Designing a minibinder against a DUF3562 domain protein

The target is a DUF3562 domain-containing protein from Nitrospirota.

Target sequence: MTVGVEPRTIEYDIDALAKQFALPLTAAHTLLWAEIHHLEHLARIHDFIPLLALKHVKERLRERPFSDLLYGLA

Starting binder: MSKKERIKKGLGIIFRILEDGEFTSEQMKELRELFKDVSKSEILEFTDEQLGPAVTDNEKKQVEAILDQVMN

Here is the predicted structure of the unmutated complex.
Amino acid sequence: MTVGVEPRTIEYDIDALAKQFALPLTAAHTLLWAEIHHLEHLARIHDFIPLLALKHVKERLRERPFSDLLYGLA
Amino acid sequence: MSKKERIKKGLGIIFRILEDGEFTSEQMKELRELFKDVSKSEILEFTDEQLGPAVTDNEKKQVEAILDQVMN
């Protein structure tokens, strides 16, 4: 794999998600793959599914940050 | 490259812009070339037909906003 030109992969996205949102790798893995599988059932073409899934998971995590856990879960 | 293939490639670039939050001049140039004889409605119709609810309503608004910049 070439440094600095790595195309995005699902493994790369899992690692980045876990780092960005301070998640265990297993949680990041579960969230991203669950969304990938969900979108696979909705779309006729699958060309963008990992990218859309990553975007959707990030948006959910931004809407429910640690501070939002304190405000929104009640 | 066929019209459908150009729309797919352009949508890939657009979704990456939305994910990254950055829209570079190089991406603008590539989108303009890909969509040279493609209308905004054709792209949005392709999105609805091929991706359906996998693209949220908010994402469709964001896609349309980028298309407005690309196509004037």

All structures and binding changes described here are computed predictions, not laboratory measurements.

1. What happens when the binder's first helix takes the swap arginine 16 to glycine? The mutant is predicted to strengthen binding. Arg16 lay against target Leu51 but brought its positive charge close to target Arg8. Glycine only grazes that leucine, so relief of the repulsion probably outweighs the lost packing. This mutant becomes the template, the design that further swaps are made in and compared with until a better one replaces it.

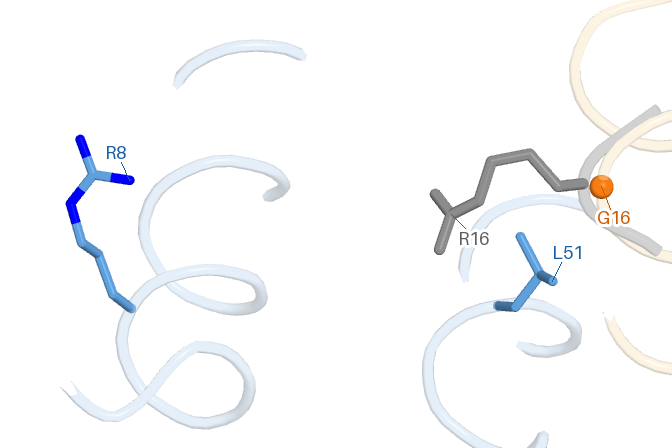
Arginine 16 to glycine beside target Arg8 and Leu51, with the old side chain in gray, the new residue in orange and target residues in blue. Dashes in these pictures mark polar contacts in a single prediction; the text follows the consensus of the predictions, so the two can differ.

2. Does glutamate 26 to alanine, in the second helix, make a difference? It is predicted to be tolerated, with no gain. Neither side chain keeps up any contact with the target, which likely explains the indifference. The template keeps Glu26.

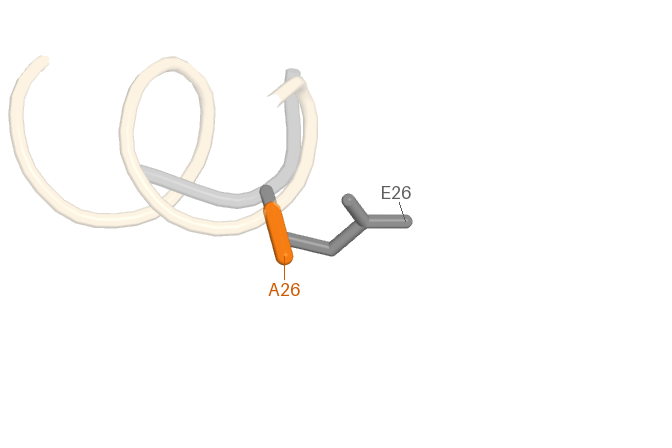
Glutamate 26 to alanine, with no target residue near enough to draw.

3. What comes of combining lysine 8 to valine and leucine 18 to phenylalanine, in the first helix, with glutamine 50 to tryptophan in the third? The mutant is a far poorer predicted binder and is dropped. Val8 reaches target Phe48 but gives up the lysine's contact with target Ile45 and its salt bridge to Asp47. Phe18 still meets target Lys55, and Trp50 retains the backbone hydrogen bonds to target Arg44 and Ile45. Although new salt bridges form elsewhere, binder Glu19 loses touch with target Leu51 and Leu54. The larger rings may disturb the fit, but no single swap can be blamed.

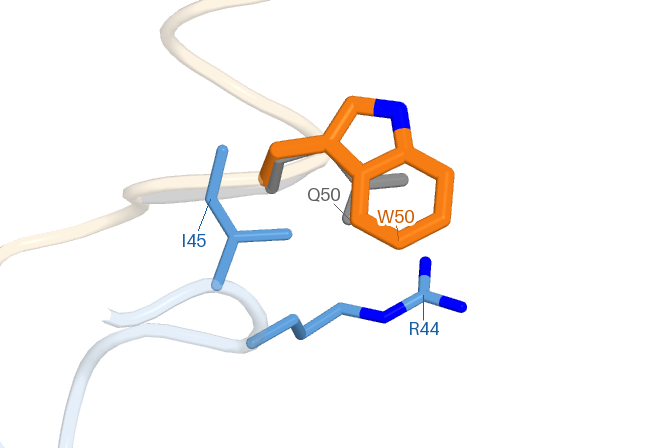
Glutamine 50 to tryptophan, with target Arg44 and Ile45.

4. How does the fourth helix respond to glutamate 59 to aspartate? Predicted binding is about the same, so the template stands. The shorter acid loses some packing against target Lys55 and His56 but keeps the salt bridge to the first and the hydrogen bond to the second. It also stays near the like charge of target Glu59. The polar links seem to matter more than side-chain length.

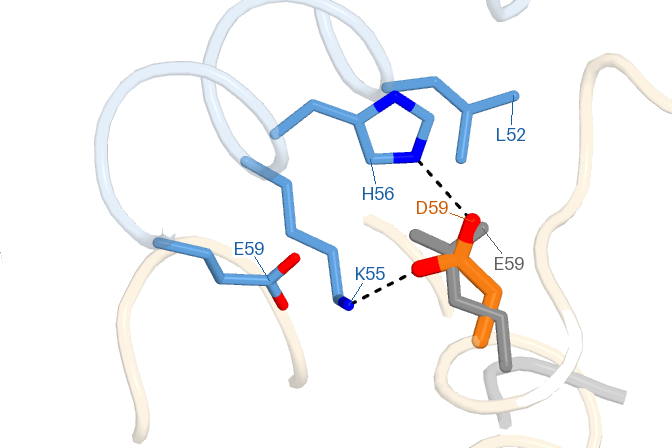
Glutamate 59 to aspartate among target Leu52, Lys55, His56 and Glu59.

5. And glutamine 62 to glutamate, a turn further along? This swap is predicted to be neutral and is not kept. A faint contact with target Lys55 becomes a salt bridge, but the new charge also sits near target Glu59. Attraction and repulsion plausibly cancel.

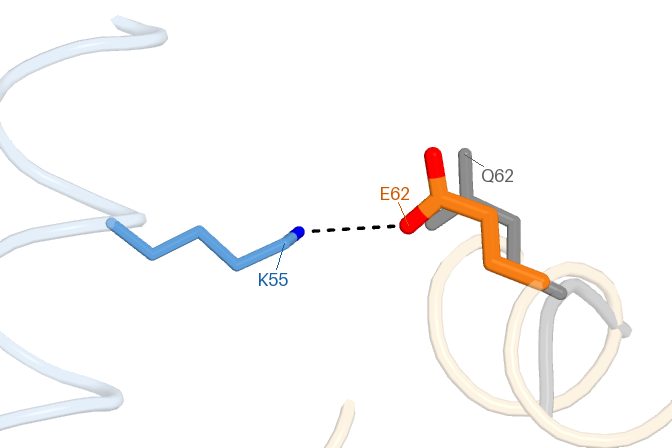
Glutamine 62 to glutamate beside target Lys55.

6. What does glutamine 50 to arginine do in the third helix? It is predicted to weaken binding, and Gln50 stays. Both residues rest against target Ile45 and hydrogen-bond through the backbone to target Arg44 and Ile45. The only loss is between binder Lys8 and target Ile45, so the contacts offer little explanation.

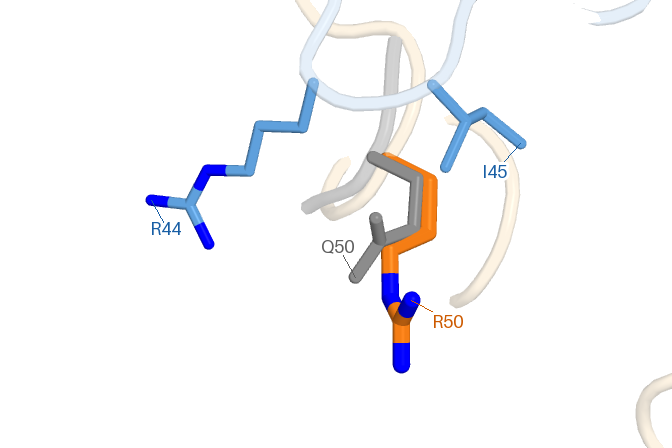
Glutamine 50 to arginine, with target Arg44 and Ile45.

7. How does a mutant with leucine 11 to histidine, alanine 54 to isoleucine and glutamate 59 to phenylalanine fare? The set is predicted to be severely damaging and is discarded. The mutant cannot be placed reliably on the target, so only the old contacts offer clues. Leu11, in the first helix, gave target Phe48 a nonpolar partner. Ala54, in a loop, lightly brushed target Leu39, Leu42, Ala43, Leu52 and His56, where isoleucine may lack room. Phenylalanine cannot replace the acid's polar bonds to target Lys55 and His56. Any of these could contribute.

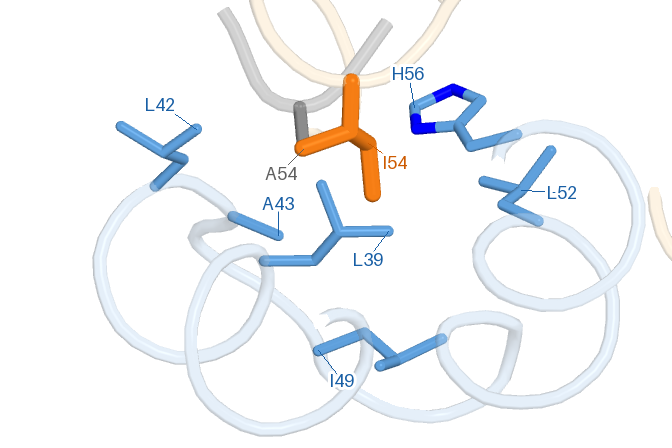
Alanine 54 to isoleucine among target Leu39, Leu42, Ala43, Ile49, Leu52 and His56.

8. What about phenylalanine 15 to tryptophan, leucine 51 to methionine and valine 55 to tryptophan? Together they are predicted to weaken binding greatly, and none is kept. In the first helix, Trp15 meets the same target residues as before: Phe48, Leu51 and Leu52. In the third, Met51 holds target Ile45 but trades Phe48 for Ala43. In the loop, Trp55 finds no lasting partner where valine skimmed target Leu52. Binder Lys8 and Phe46 also leave target Ile45, suggesting that the swaps jointly unsettle the hydrophobic center of the interface.

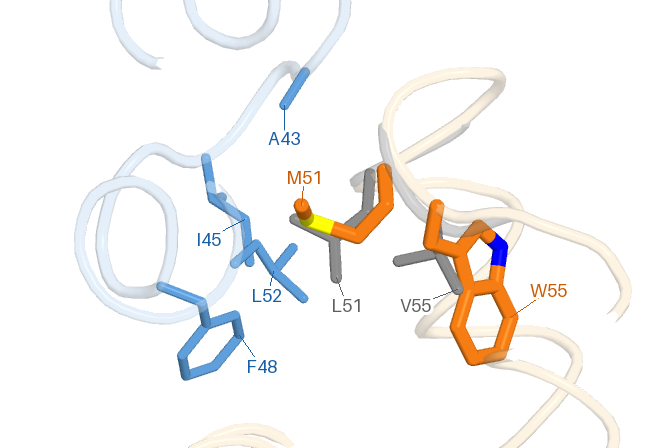
Leucine 51 to methionine and valine 55 to tryptophan, with target Ala43, Ile45, Phe48 and Leu52.

9. Does proline 53 to glycine matter in that loop? It is predicted to be tolerated, leaving the template as it is. Most of the proline's contact with target Leu42 disappears, while binder Ala54 settles against target Leu39, perhaps in compensation.

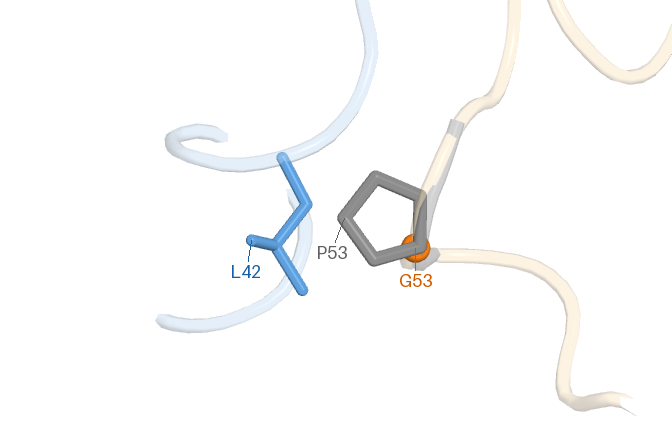
Proline 53 to glycine beside target Leu42.

10. What follows from lysine 8 to phenylalanine, glutamate 19 to alanine and glutamate 59 to aspartate? This mutant is a better predicted binder and becomes the template. Phe8 forfeits the salt bridge to target Asp47 but stays against Ile45 and Asp47 and adds Phe48, a natural partner for an aromatic ring. Ala19, also in the first helix, still touches target Leu51 and Leu54, and a backbone hydrogen bond to target Lys58 replaces the salt bridge. Asp59 keeps its polar links. Elsewhere, binder Asp20 forms a salt bridge with target Arg8, binder Val55 meets target Leu52, and binder Asn58 hydrogen-bonds to target Glu59. Since Asp59 alone is neutral, the gain probably involves position 8, position 19 or both.

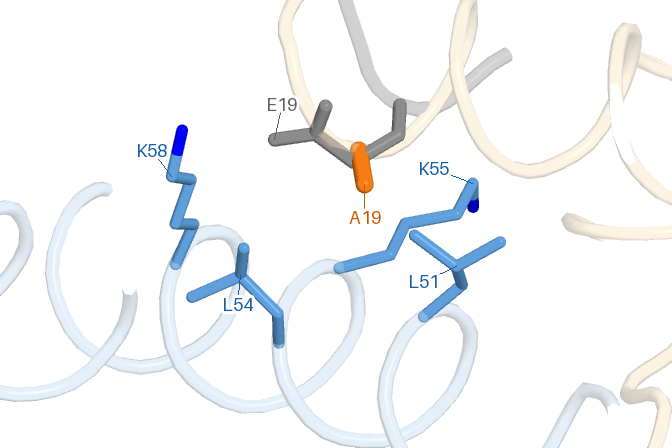
Glutamate 19 to alanine, with target Leu51, Leu54, Lys55 and Lys58.

11. How does glutamine 62 to glutamate behave in this template? Predicted binding again hardly moves, and Gln62 remains. A hydrogen bond to target Lys55 turns into a salt bridge, whose benefit is presumably offset by the nearby negative charge of target Glu59.

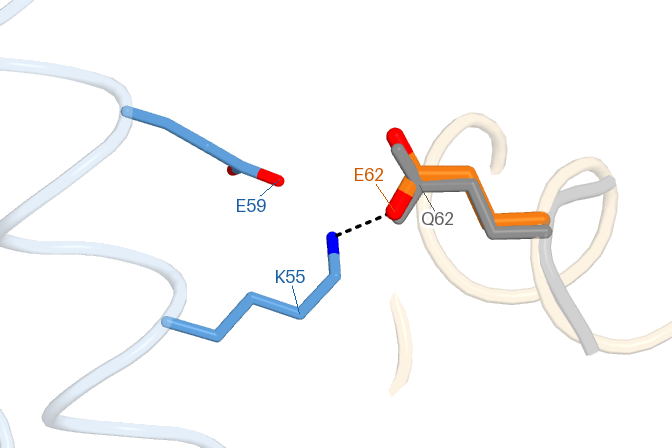
Glutamine 62 to glutamate, with target Lys55 and Glu59.

12. What is the effect of phenylalanine 15 to tryptophan with alanine 19 to tyrosine and aspartate 59 to leucine? The combination is predicted to be highly damaging and is set aside. No trustworthy arrangement of the complex emerges. Phe15 and Ala19 sat against the hydrophobic patch around target Leu51, which larger rings may crowd, and leucine cannot make the aspartate's bonds to target Lys55 and His56. These possible causes cannot be separated.

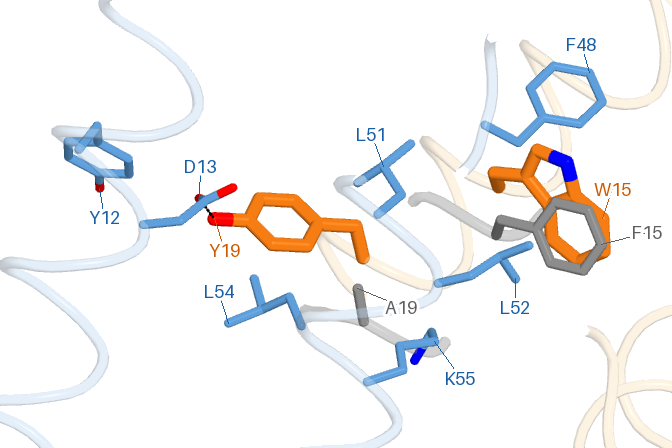
Alanine 19 to tyrosine and phenylalanine 15 to tryptophan, with target residues including Phe48, Leu51, Leu52, Leu54 and Lys55.

13. What does glycine 12 to valine do in the first helix? It is predicted to weaken binding sharply, so Gly12 is retained. Glycine lay just within reach of target Phe48 and Leu51. Valine presses on Phe48, but binder Ala19 loses target Leu51 and binder Leu51 loses target Ile45. The branched side chain seems to act as a wedge where glycine lets the two proteins approach closely.

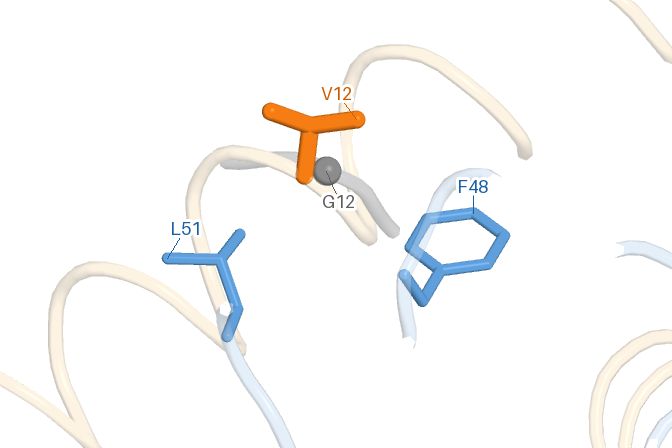
Glycine 12 to valine beside target Phe48 and Leu51.

14. How does leucine 51 to arginine play out in the third helix? The mutant is a much poorer predicted binder and goes no further. The leucine nestled against target Ile45 and Phe48, whereas arginine makes no stable contact. Binder Phe46 also loses target Ile45, and binder Gln50 loses its backbone bond to target Arg44. A charged group is costly to bury, which likely explains why this part of the interface loosens.

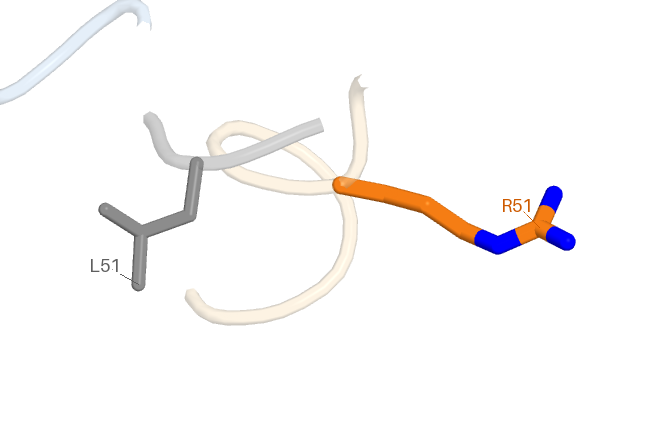
Leucine 51 to arginine, with the old binder overlaid on the new pose and no target residue near enough to draw.

15. Does glutamate 49 to glutamine, in the same helix, change anything? It is predicted to be tolerated without benefit and is not adopted. Either residue only skirts target Arg44, so the charge appears to contribute little.

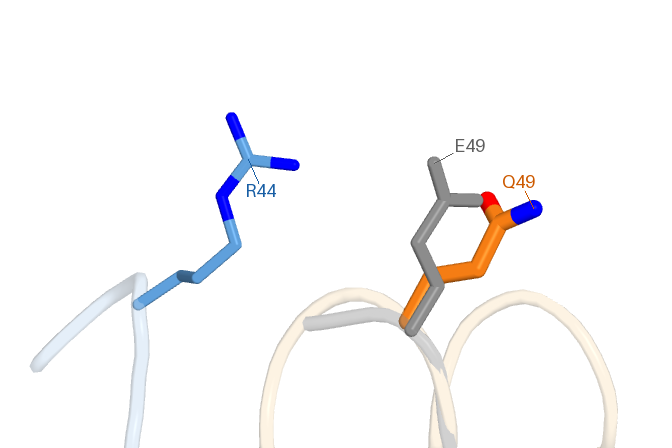
Glutamate 49 to glutamine beside target Arg44.

16. What results from alanine 19 to tryptophan, alanine 54 to threonine and aspartate 59 to tyrosine? The trio is predicted to be very damaging, and the template is unchanged. The mutant's position on the target is too uncertain to read contacts from. Ala19 fitted against target Leu51 and Leu54, and Ala54 against target Leu39, while Asp59 paired with target Lys55 and His56. Crowding at either alanine site or loss of the acid could be responsible.

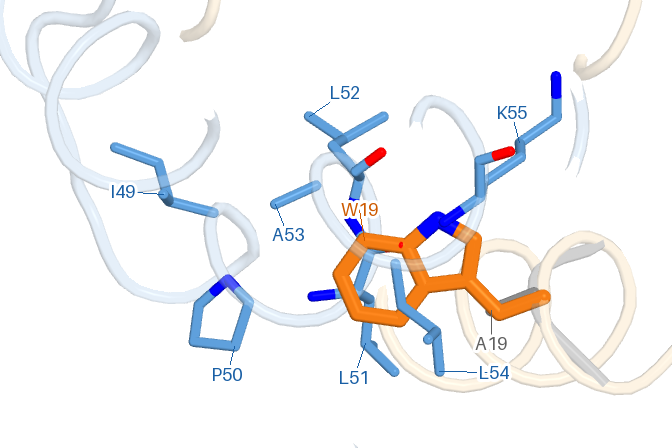
Alanine 19 to tryptophan, with the mutant overlaid on the template's pose and target residues Ile49 through Lys55 drawn.

The best design overall is mutant 10, a far better predicted binder than the start, with a confidently modelled interface. It carries lysine 8 to phenylalanine, arginine 16 to glycine, glutamate 19 to alanine and glutamate 59 to aspartate.

Final binder: MSKKERIFKGLGIIFGILADGEFTSEQMKELRELFKDVSKSEILEFTDEQLGPAVTDNDKKQVEAILDQVMN

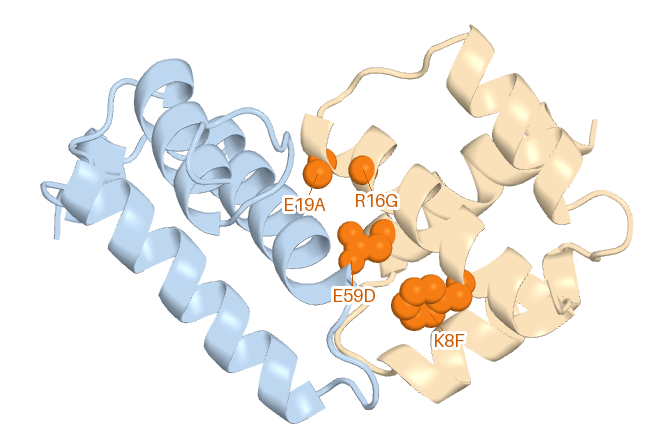
The final complex, with the target in pale blue, the binder in pale orange and side chains that differ from the start as orange spheres.

What, then, does this target want from a binder? The predictions favor a close, nonpolar fit over target Ile45, Phe48, Leu51 and Leu52, supplied by binder Phe8, Leu11, Phe15, Phe46, Leu51 and Val55. Single swaps make the clearest case for leucine at binder position 51 and glycine at 12, and they prefer glycine to arginine at 16. Around this center, the favored design keeps the backbone bonds from Gln50 to target Arg44 and Ile45, and an acid at 59 facing target Lys55 and His56, where either glutamate or aspartate serves.

The predictions argue against arginine at binder positions 16, 50 and 51 and against valine at 12, and they show no gain from an acid at 62. Larger residues at 15, 19 and 54 and loss of the acid at 59 also look risky, though those swaps appear only in combination with others.